Tuning an antibody against a fungal TAZ-type domain protein

The target is a TAZ-type domain-containing protein from Agaricomycetes, possibly just one domain of it: MCRRIAEGTRWSKCGHFQRHLVVAVMDCNSSHCERSILHPKHCREPTCLKNYGPDVQKDIDTVKDDCFQCRAAAARTPPS

The starting binder is an antibody Fv with heavy and light variable domains: VH: QITLKESGPTLVKPTQTLTLTCTFSGFSMTEDYVQVSWIRQPPGKALEWLASILGDDSKFYNPSLKSRLTVTKDTSKNQVVLTMTNMDPVDTATYYCARRRASYLGYWGQGTLVTVSS VL: DIQMTQSPSSLSTSVGDRVTITCRASQDIDDDLAWYQQKPGKAPKLLIYDASKLQSGVASRFSGSGSGTDFTFTISSLQPEDVATYFCQQYIIIEYTFGQGTKLEIK

Structure prediction before any mutation:
């Protein structure tokens, strides 16, 4: 299946990826994938795949801290 | 007519491994693009996607649970099997298998409740 | 992952009323959004796909709209049989995520 290439920030303390934007699509070259350039334009197969696979993560920035989602989760979680 | 049915234990003790089987009819996983998915729902809570397997044997897992999950298929038996290790009371939920229609989940099994309790 | 946030969490209204439920995605999902109805003890039932397309056999009082990040589900005139939990699901990526649901009740 096709995959989106997403650029973002790596938060190295928690290891999480913060996505900024999708910059490209990696084509799977399958006629059964609606996202692929090889998909027939007049295809009416109801079972052709429309999903992207998991994003391909491209780190364009790194921050030595926990991400905002991890900080927010720690603030909401009871200490016990 | 497409049907799916979940089967497996209804009671599991903490730390045990859960194995669930989805038996289906009206379609086959011989085609690369056919997809069966596992979804769970704790009582009174949101649905959570667990895993998917395609006819080409591609496998996708919920990243937060990936280390505990394995999905496999037996195409000749029309079965998909989910294994989830180290069960905990928070894993108590109804477990569904579903088949994709286009990209959304158009065909669902009836679900099976799995209780995790000492 | 793509977070799906529904509003409201619950709703109590009268037969014949117009019902509106919203769903917000944490990123652009185009129109790759489904709406489901779930009654207690039952599997979810697909009502709307591709944000606005009515599934075959579903009553015409159900509708959906939106694209990108903001989506709306509407019941034009509430019927007694519509008491259920409703939720959205994104499918732009194979890592499916669901809204937390909206419990709909009749006063």
């Amino acid at each position: 299946m096709c995959r989106r290439i997403a650029e973002g920030t790596r938060w190295s303390k928690c290891g999480h990826f913060q996505r900024h934007l999708v910059v490209a699509v990696m084509d799977c070259n399958s006629s059964h994938c609606e996202r692929s350039i090889l998909h027939p334009k007049h295809c009416r197969e109801p079972t052709c795949l429309k999903n992207y696979g998991p994003d391909v993560q491209k780190d364009i920035d790194t921050v030595k801290d926990d991400c905002f989602q991890c900080r927010a989760a720690a603030a909401r979680t009871p200490p016990s | 007519q497409i049907t799916l049915k979940e089967s497996g234990p209804t009671l599991v003790k903490p730390t045990q491994t859960l194995t669930l089987t989805c038996t289906f009819s009206g379609f086959s996983m011989t085609e690369d693009y056919v997809q069966v998915s596992w979804i769970r729902q704790p009582p009174g809570k949101a649905l959570e996607w667990l895993a998917s397997i395609l006819g080409d044997d591609s496998k996708f897992y919920n990243p937060s649970l990936k280390s505990r999950l394995t999905v496999t298929k037996d195409t000749s038996k029309n079965q998909v099997v989910l294994t989830m290790t180290n069960m905990d009371p928070v894993d108590t939920a109804t477990y569904y298998c579903a088949r994709r229609r286009a990209s959304y989940l158009g065909y669902w099994g009836q679900g099976t409740l799995v209780t995790v309790s000492s | 992952d793509i977070q799906m946030t529904q509003s409201p969490s619950s709703l109590s209204t009268s037969v014949g009323d117009r019902v509106t439920i919203t769903c917000r995605a944490s990123q652009d999902i185009d129109d790759d959004l489904a709406w489901y109805q779930q009654k207690p003890g039952k599997a979810p039932k697909l009502l709307i796909y591709d944000a606005s397309k009515l599934q075959s056999g579903v009553a015409s009082r159900f509708s959906g709209s939106g694209s990108g990040t903001d989506f709306t589900f509407t019941i034009s005139s509430l019927q007694p049989e519509d008491v259920a939990t409703y939720f959205c699901q994104q499918y732009i990526i194979i890592e499916y995520t669901f809204g937390q649901g909206t419990k709909l009740e009749i006063k």

The site is mostly loop, centered on target residues P46 to D55 and flanked by M1 and the stretch around H32 to R35. R4 and R19 join in from strands. Binder residues are always marked heavy or light, target residues carry no chain label, and numbering is sequential along each chain rather than by an antibody scheme. All structures and binding outcomes here are computational estimates, and none has been measured.

Each candidate is built from, and compared with, the best design so far, called the working design.

The first candidate combines heavy A102S and light I93Y. The alanine shares a backbone hydrogen bond with P46, while the isoleucine only grazes the patch around R4, Y52 and D55. Following these mutations, predicted binding is enhanced, and both enter the working design. Heavy S102 keeps the same backbone bond. Light Y93 hydrogen bonds to R4, R19 and D55 and rests against R4, Y52 and D55, although light Q27 gives up its bond to R4. A long aromatic side chain with a polar tip seems to suit this charged patch, but the gain belongs to the pair.

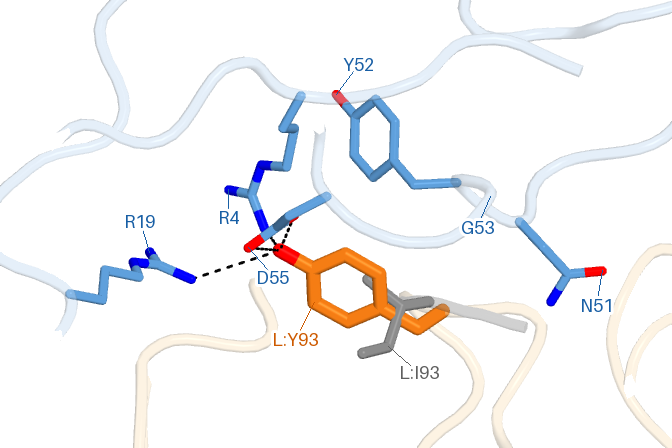
Light I93Y near R4, R19, Y52 and D55, with the old side chain in gray, the new one in orange and target residues in blue. Here and below, any dashes link polar atoms that lie close in one sampled model; the text follows the consensus of the predictions, so the two can differ.

Next come heavy S102K and light I94T. The serine holds the backbone bond to P46, and the isoleucine lies against M1, N51 and G53 while pairing backbones with Y52. The computed call is strongly unfavorable. No reliable bound arrangement emerges, so contacts cannot tell us whether the long, charged lysine or the smaller, more polar threonine is responsible.

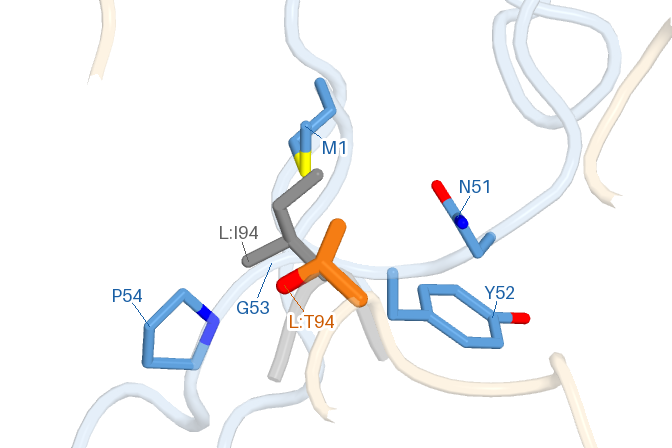
Light I94T with target M1 and N51 to P54.

Heavy S102G and light D32S change that same P46-bonded serine and an aspartate that forms salt bridges with R35 and K50. The predicted binding call is essentially no change, and the working design stays. Heavy G102 only brushes P46 to L49, and light S32 hardly reaches R35 or K50. Those salt bridges may be worth less than they look, or the two mutations may offset each other.

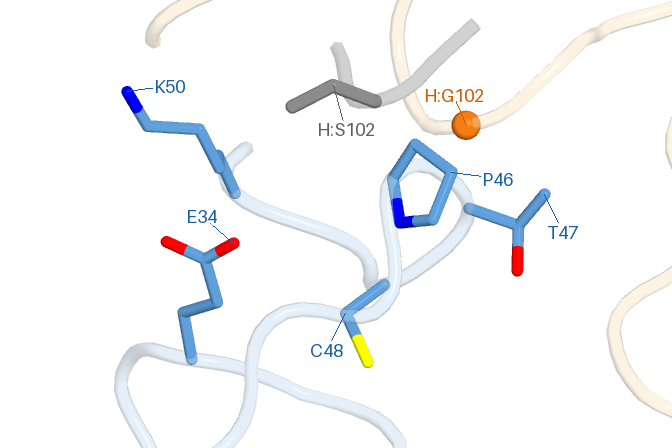
Heavy S102G with target E34, P46, T47, C48 and K50.

Light Y93I and light E95Q replace the tyrosine bonded to R4, R19 and D55 and a glutamate resting on P54. Given these mutations, the binder is expected to bind worse. It settles into a different pose, with light I93 against S12 and light Q95 making no lasting contact. This fits the idea that the tyrosine helps fix the orientation, though the glutamate could matter too.

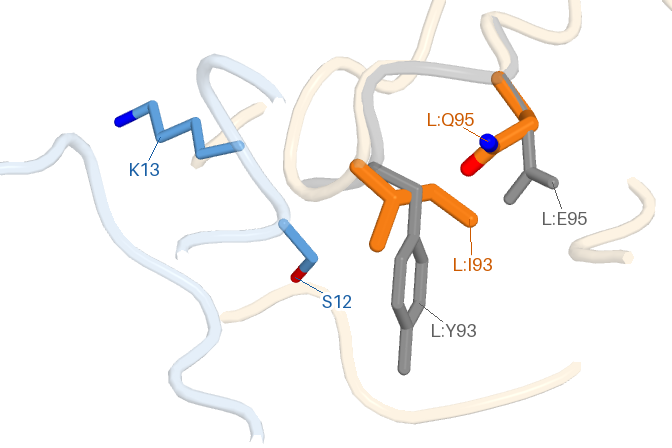
Light Y93I and light E95Q near target S12 and K13, with the old binder laid onto the new pose.

Heavy R100Q changes a CDR-H3 arginine that hydrogen bonds to the backbone of T47 and C48 and leans on L49. The modelled binding verdict is improved, and the mutation is kept. Glutamine retains the L49 contact without those bonds. Elsewhere, heavy L54 meets M1 and heavy S103 engages N51 more fully, while light Y91 and light I94 lose contacts with N51. A shorter, neutral side chain may let the neighboring loops settle more comfortably.

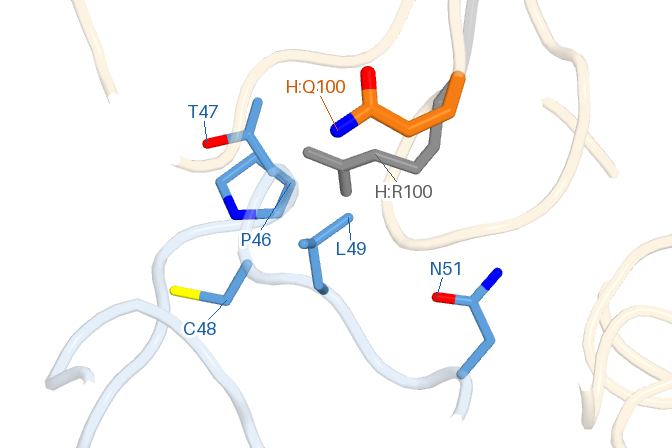
Heavy R100Q with target P46 to L49 and N51.

Light Y91H alters a tyrosine that only skims N51. Following this mutation, predicted binding is sharply reduced. The histidine makes a backbone hydrogen bond to N51 and light Q27 bonds to R19, but heavy S103 loses its hold on the K50 and N51 backbone, and heavy L54 leaves M1. The tyrosine may support the surrounding loops despite touching little of the target itself.

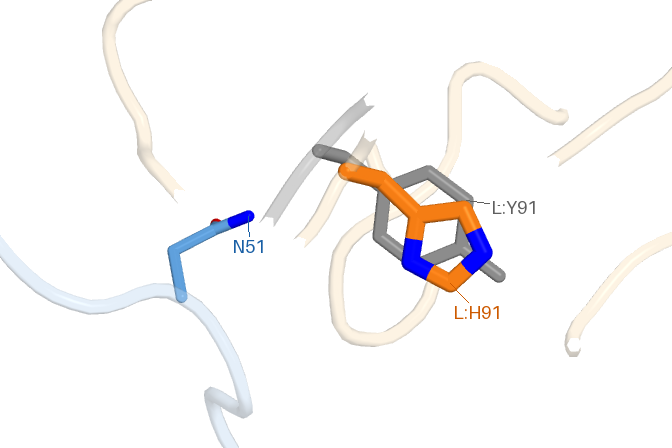
Light Y91H beside target N51.

Heavy L54Y and heavy F60Y change two CDR-H2 residues that sit against M1, with the phenylalanine also covering P54. Their computed effect on binding is strongly unfavorable. Both tyrosines keep those contacts, and heavy Y54 adds L49, so the contacts do not explain the drop. One possibility is that hydroxyl groups are costly to bury on this greasy surface.

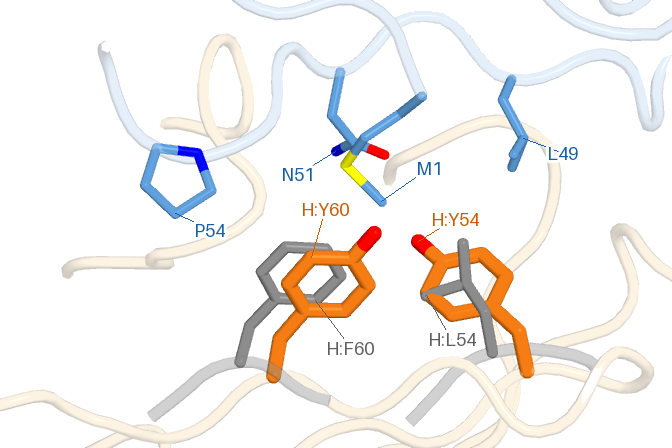
Heavy L54Y and heavy F60Y with target M1, L49, N51 and P54.

Light Y93E puts an acid in place of the tyrosine that bonds to R4, R19 and D55 and lies against Y52. The predicted binding call is a loss. Glutamate forms a salt bridge with R4, but gives up the ring's packing and brings a negative charge close to D55. A patch carrying both charges appears better served by a neutral hydroxyl, which can donate and accept hydrogen bonds.

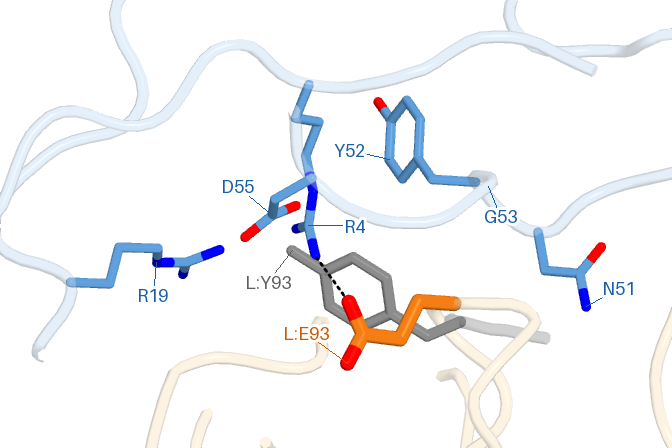
Light Y93E with target R4, R19, Y52 and D55.

Heavy S103H comes with light Y93F. The serine nestles against K50 and N51 and bonds to both, while the tyrosine bonds to R4, R19 and D55. With this pair, the binder is expected to bind far worse, and there is no trustworthy pose to inspect. Histidine may crowd the target loop, and phenylalanine lacks the bonding hydroxyl, but their effects cannot be separated.

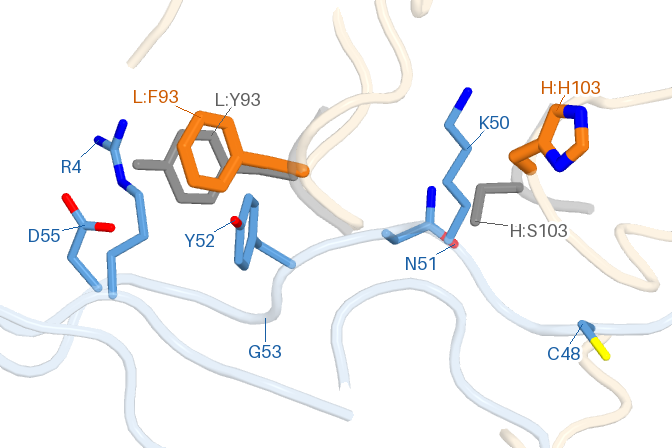
Light Y93F and heavy S103H with target R4, K50, N51, Y52 and D55.

Light D31Q replaces an aspartate that is salt-bridged to K50. The modelled binding verdict is worsened. Glutamine finds no stable partner, and light Y93 loses its bond to R19. The likely cost is the missing negative charge beside the lysine.

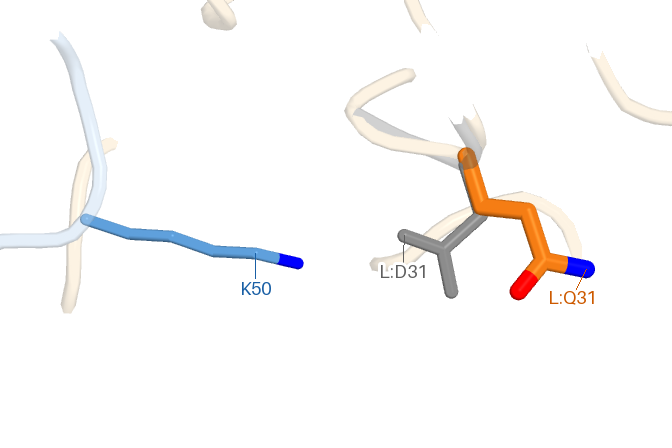
Light D31Q beside target K50.

Heavy Y33L and heavy S103G shrink a tyrosine lying on H32, T47 and L49 and the serine bonded to K50 and N51. Following these mutations, predicted binding is enhanced, and both join the working design. Heavy L33 fits against H32, C33 and L49, and heavy G103 bonds to N51 through its backbone. New hydrogen bonds link heavy D32 to H32, heavy Q35 to N51 and heavy Q100 to the T47 backbone. Less bulk plausibly lets these neighbors approach, though neither mutation can be credited alone.

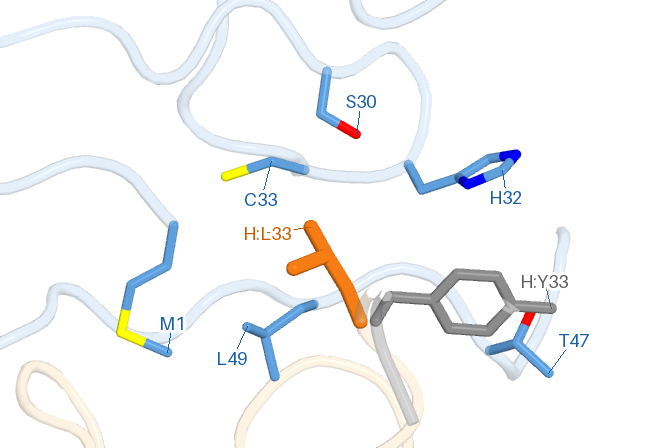
Heavy Y33L with target H32, C33, T47 and L49.

Heavy G103E adds a charged side chain to the glycine whose backbone bonds to N51. The computed call is strongly unfavorable. Glutamate makes no consistent contact, heavy D32 loses its bond to H32, and heavy Q100 lets go of T47 and L49. There seems to be too little room here for a large side chain, even an acidic one near K50.

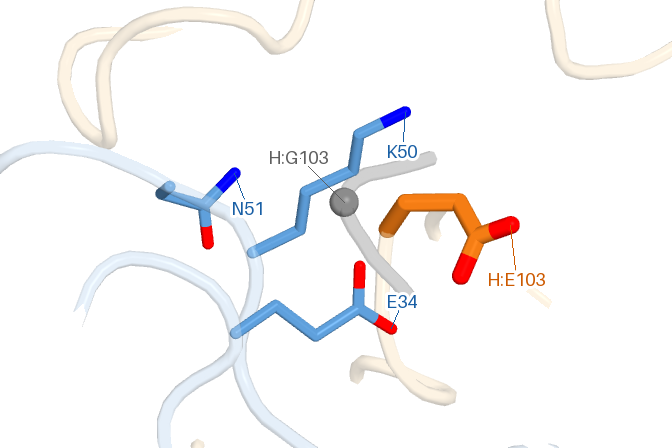
Heavy G103E with target E34, K50 and N51.

Heavy V34N is paired with heavy S102T. In the current working design, the valine touches T47, while the serine bonds to E34 and pairs backbones with K50. The predicted binding call is a large loss. Heavy N34 falls out of contact, and heavy T102 rests on T47 instead of making the serine's bonds. Light D30 gains a salt bridge with R35, but heavy-chain contacts with H32, C33 and the T47 backbone disappear, suggesting that the heavy loops no longer sit as well.

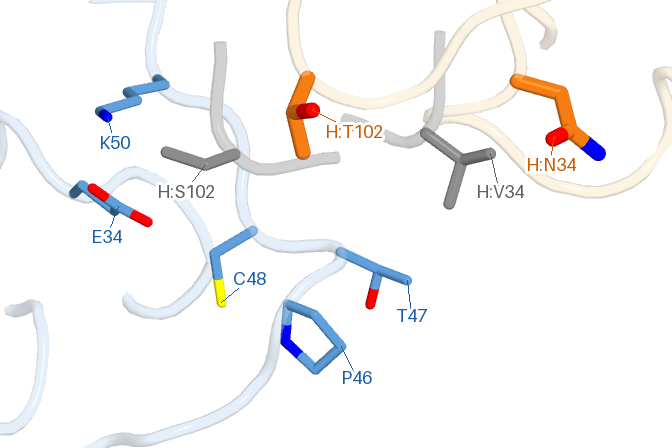
Heavy S102T and heavy V34N with target E34, P46, T47 and K50.

Heavy V34I with heavy S102T again changes the valine on T47 and the serine bonded to E34 and K50. Given this pair, the binder is expected to bind worse. Isoleucine scarcely meets T47, threonine shifts to P46, and heavy Q100 and heavy G103 lose their contacts. Both threonine candidates lack the E34 and K50 bonds, hinting that its extra methyl group displaces CDR-H3, although the valine changes each time too.

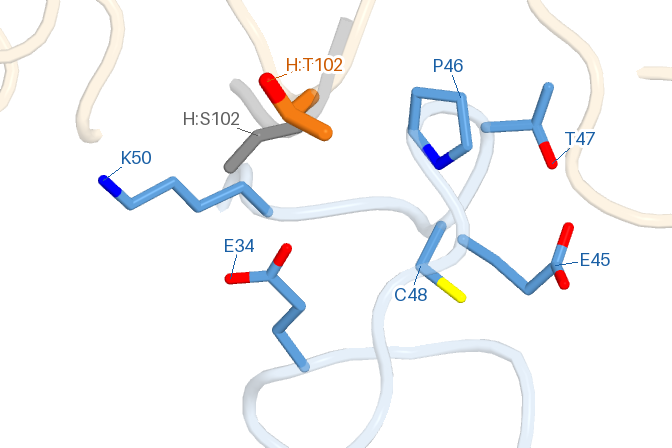
Heavy S102T with target E34, P46, T47 and K50.

Heavy F60L and heavy Q100Y replace the ring covering M1 and P54 and the glutamine that touches L49 and bonds to the T47 backbone. The modelled binding verdict is worsened. Leucine reaches only M1. Tyrosine spreads over T47 to L49 and bonds to the C48 and K50 backbone, yet other heavy-chain bonds to H32, E34 and N51 vanish. Its bulk may gain contacts at its neighbors' expense, and uncovering P54 may add to the cost.

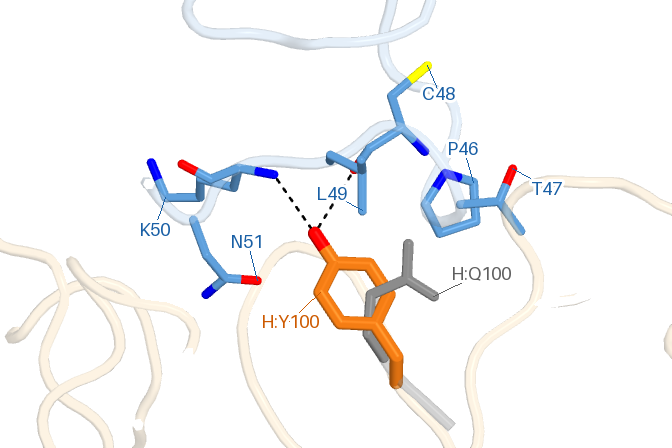
Heavy Q100Y with target P46 to N51.

Light D31E and light Y91W enlarge the aspartate paired with K50 and the tyrosine whose backbone now bonds to N51. Following these mutations, predicted binding is greatly reduced. Tryptophan keeps the backbone bond and touches K50, but glutamate loses the salt bridge, and light Y93 loses its bond to R19. Keeping the charge is apparently not enough when a longer acid or a larger ring alters the geometry.

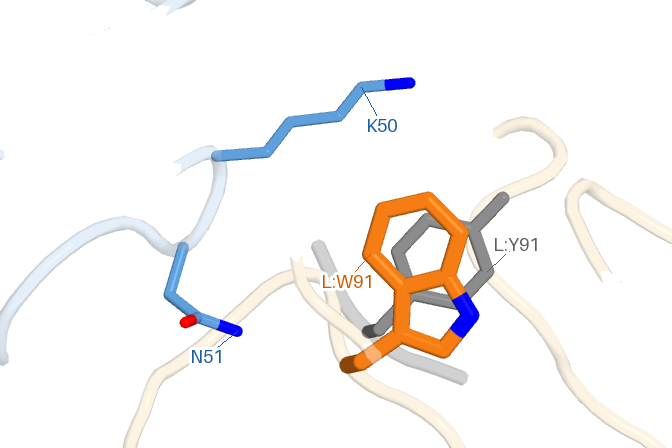
Light Y91W with target K50 and N51.

Light Y91N swaps that same N51-bonded tyrosine for a small amide. The computed call is unfavorable. The backbone bond survives, but heavy Q100 leaves L49, and heavy S102 and light D31 lose their links to K50. As with histidine, the damage appears at other residues, which again suggests a supporting role for the tyrosine.

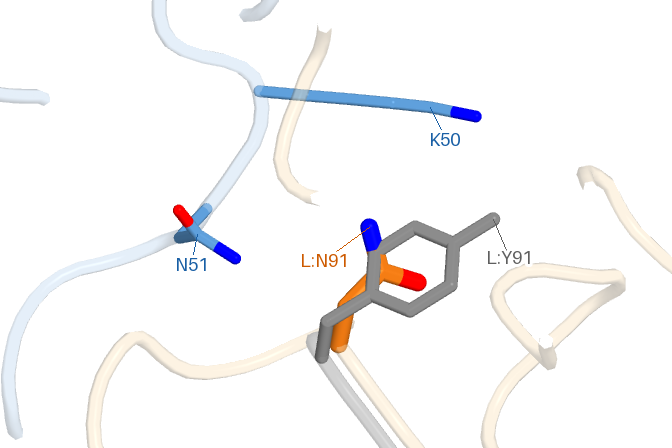
Light Y91N with target K50 and N51.

The best design overall carries heavy Y33L, heavy R100Q, heavy A102S, heavy S103G and light I93Y. It is predicted to bind far better than the start, with a confidently modelled interface. Its sequence is: VH: QITLKESGPTLVKPTQTLTLTCTFSGFSMTEDLVQVSWIRQPPGKALEWLASILGDDSKFYNPSLKSRLTVTKDTSKNQVVLTMTNMDPVDTATYYCARQRSGYLGYWGQGTLVTVSS VL: DIQMTQSPSSLSTSVGDRVTITCRASQDIDDDLAWYQQKPGKAPKLLIYDASKLQSGVASRFSGSGSGTDFTFTISSLQPEDVATYFCQQYIYIEYTFGQGTKLEIK

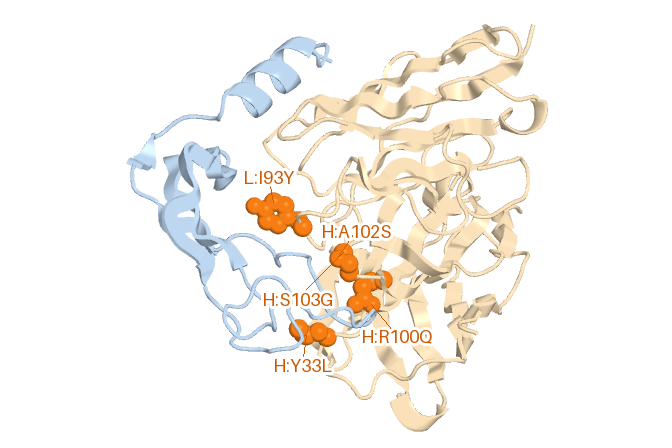
The whole final complex, with the target in pale blue, the binder in pale orange and side chains that differ from the start as orange spheres.

The predictions favor a binder that follows the target's T47 to D55 loop closely, often through backbone hydrogen bonds, as light I92 and light I94 do with Y52. On the light chain, they favor tyrosine at 93 for the mixed charges of R4, R19 and D55, and tyrosine at 91, probably as a structural support. K50 is met by a cluster of aspartates. Of these, light D31 has the clearest case, light D32 could be replaced in one paired change, and light D50 is untested.

On the heavy chain, the favored combination is compact: leucine at 33 against H32, C33 and L49, valine at 34 against T47, neutral glutamine at 100, and small residues at 102 and 103, here serine and glycine. Nonpolar side chains at heavy 54, heavy 60 and light 94 cover M1, with heavy F60 also reaching P54. Several of these preferences rest on paired mutations, so they are safest taken together.

The predictions argue against large side chains at heavy 102 or 103, threonine at heavy 102, added hydroxyls around M1, an acid beside D55, and replacing light Y91 or light Y93. Above all, they favor side chains that leave their neighbors' contacts intact, since a new contact on this target often comes at the price of others nearby.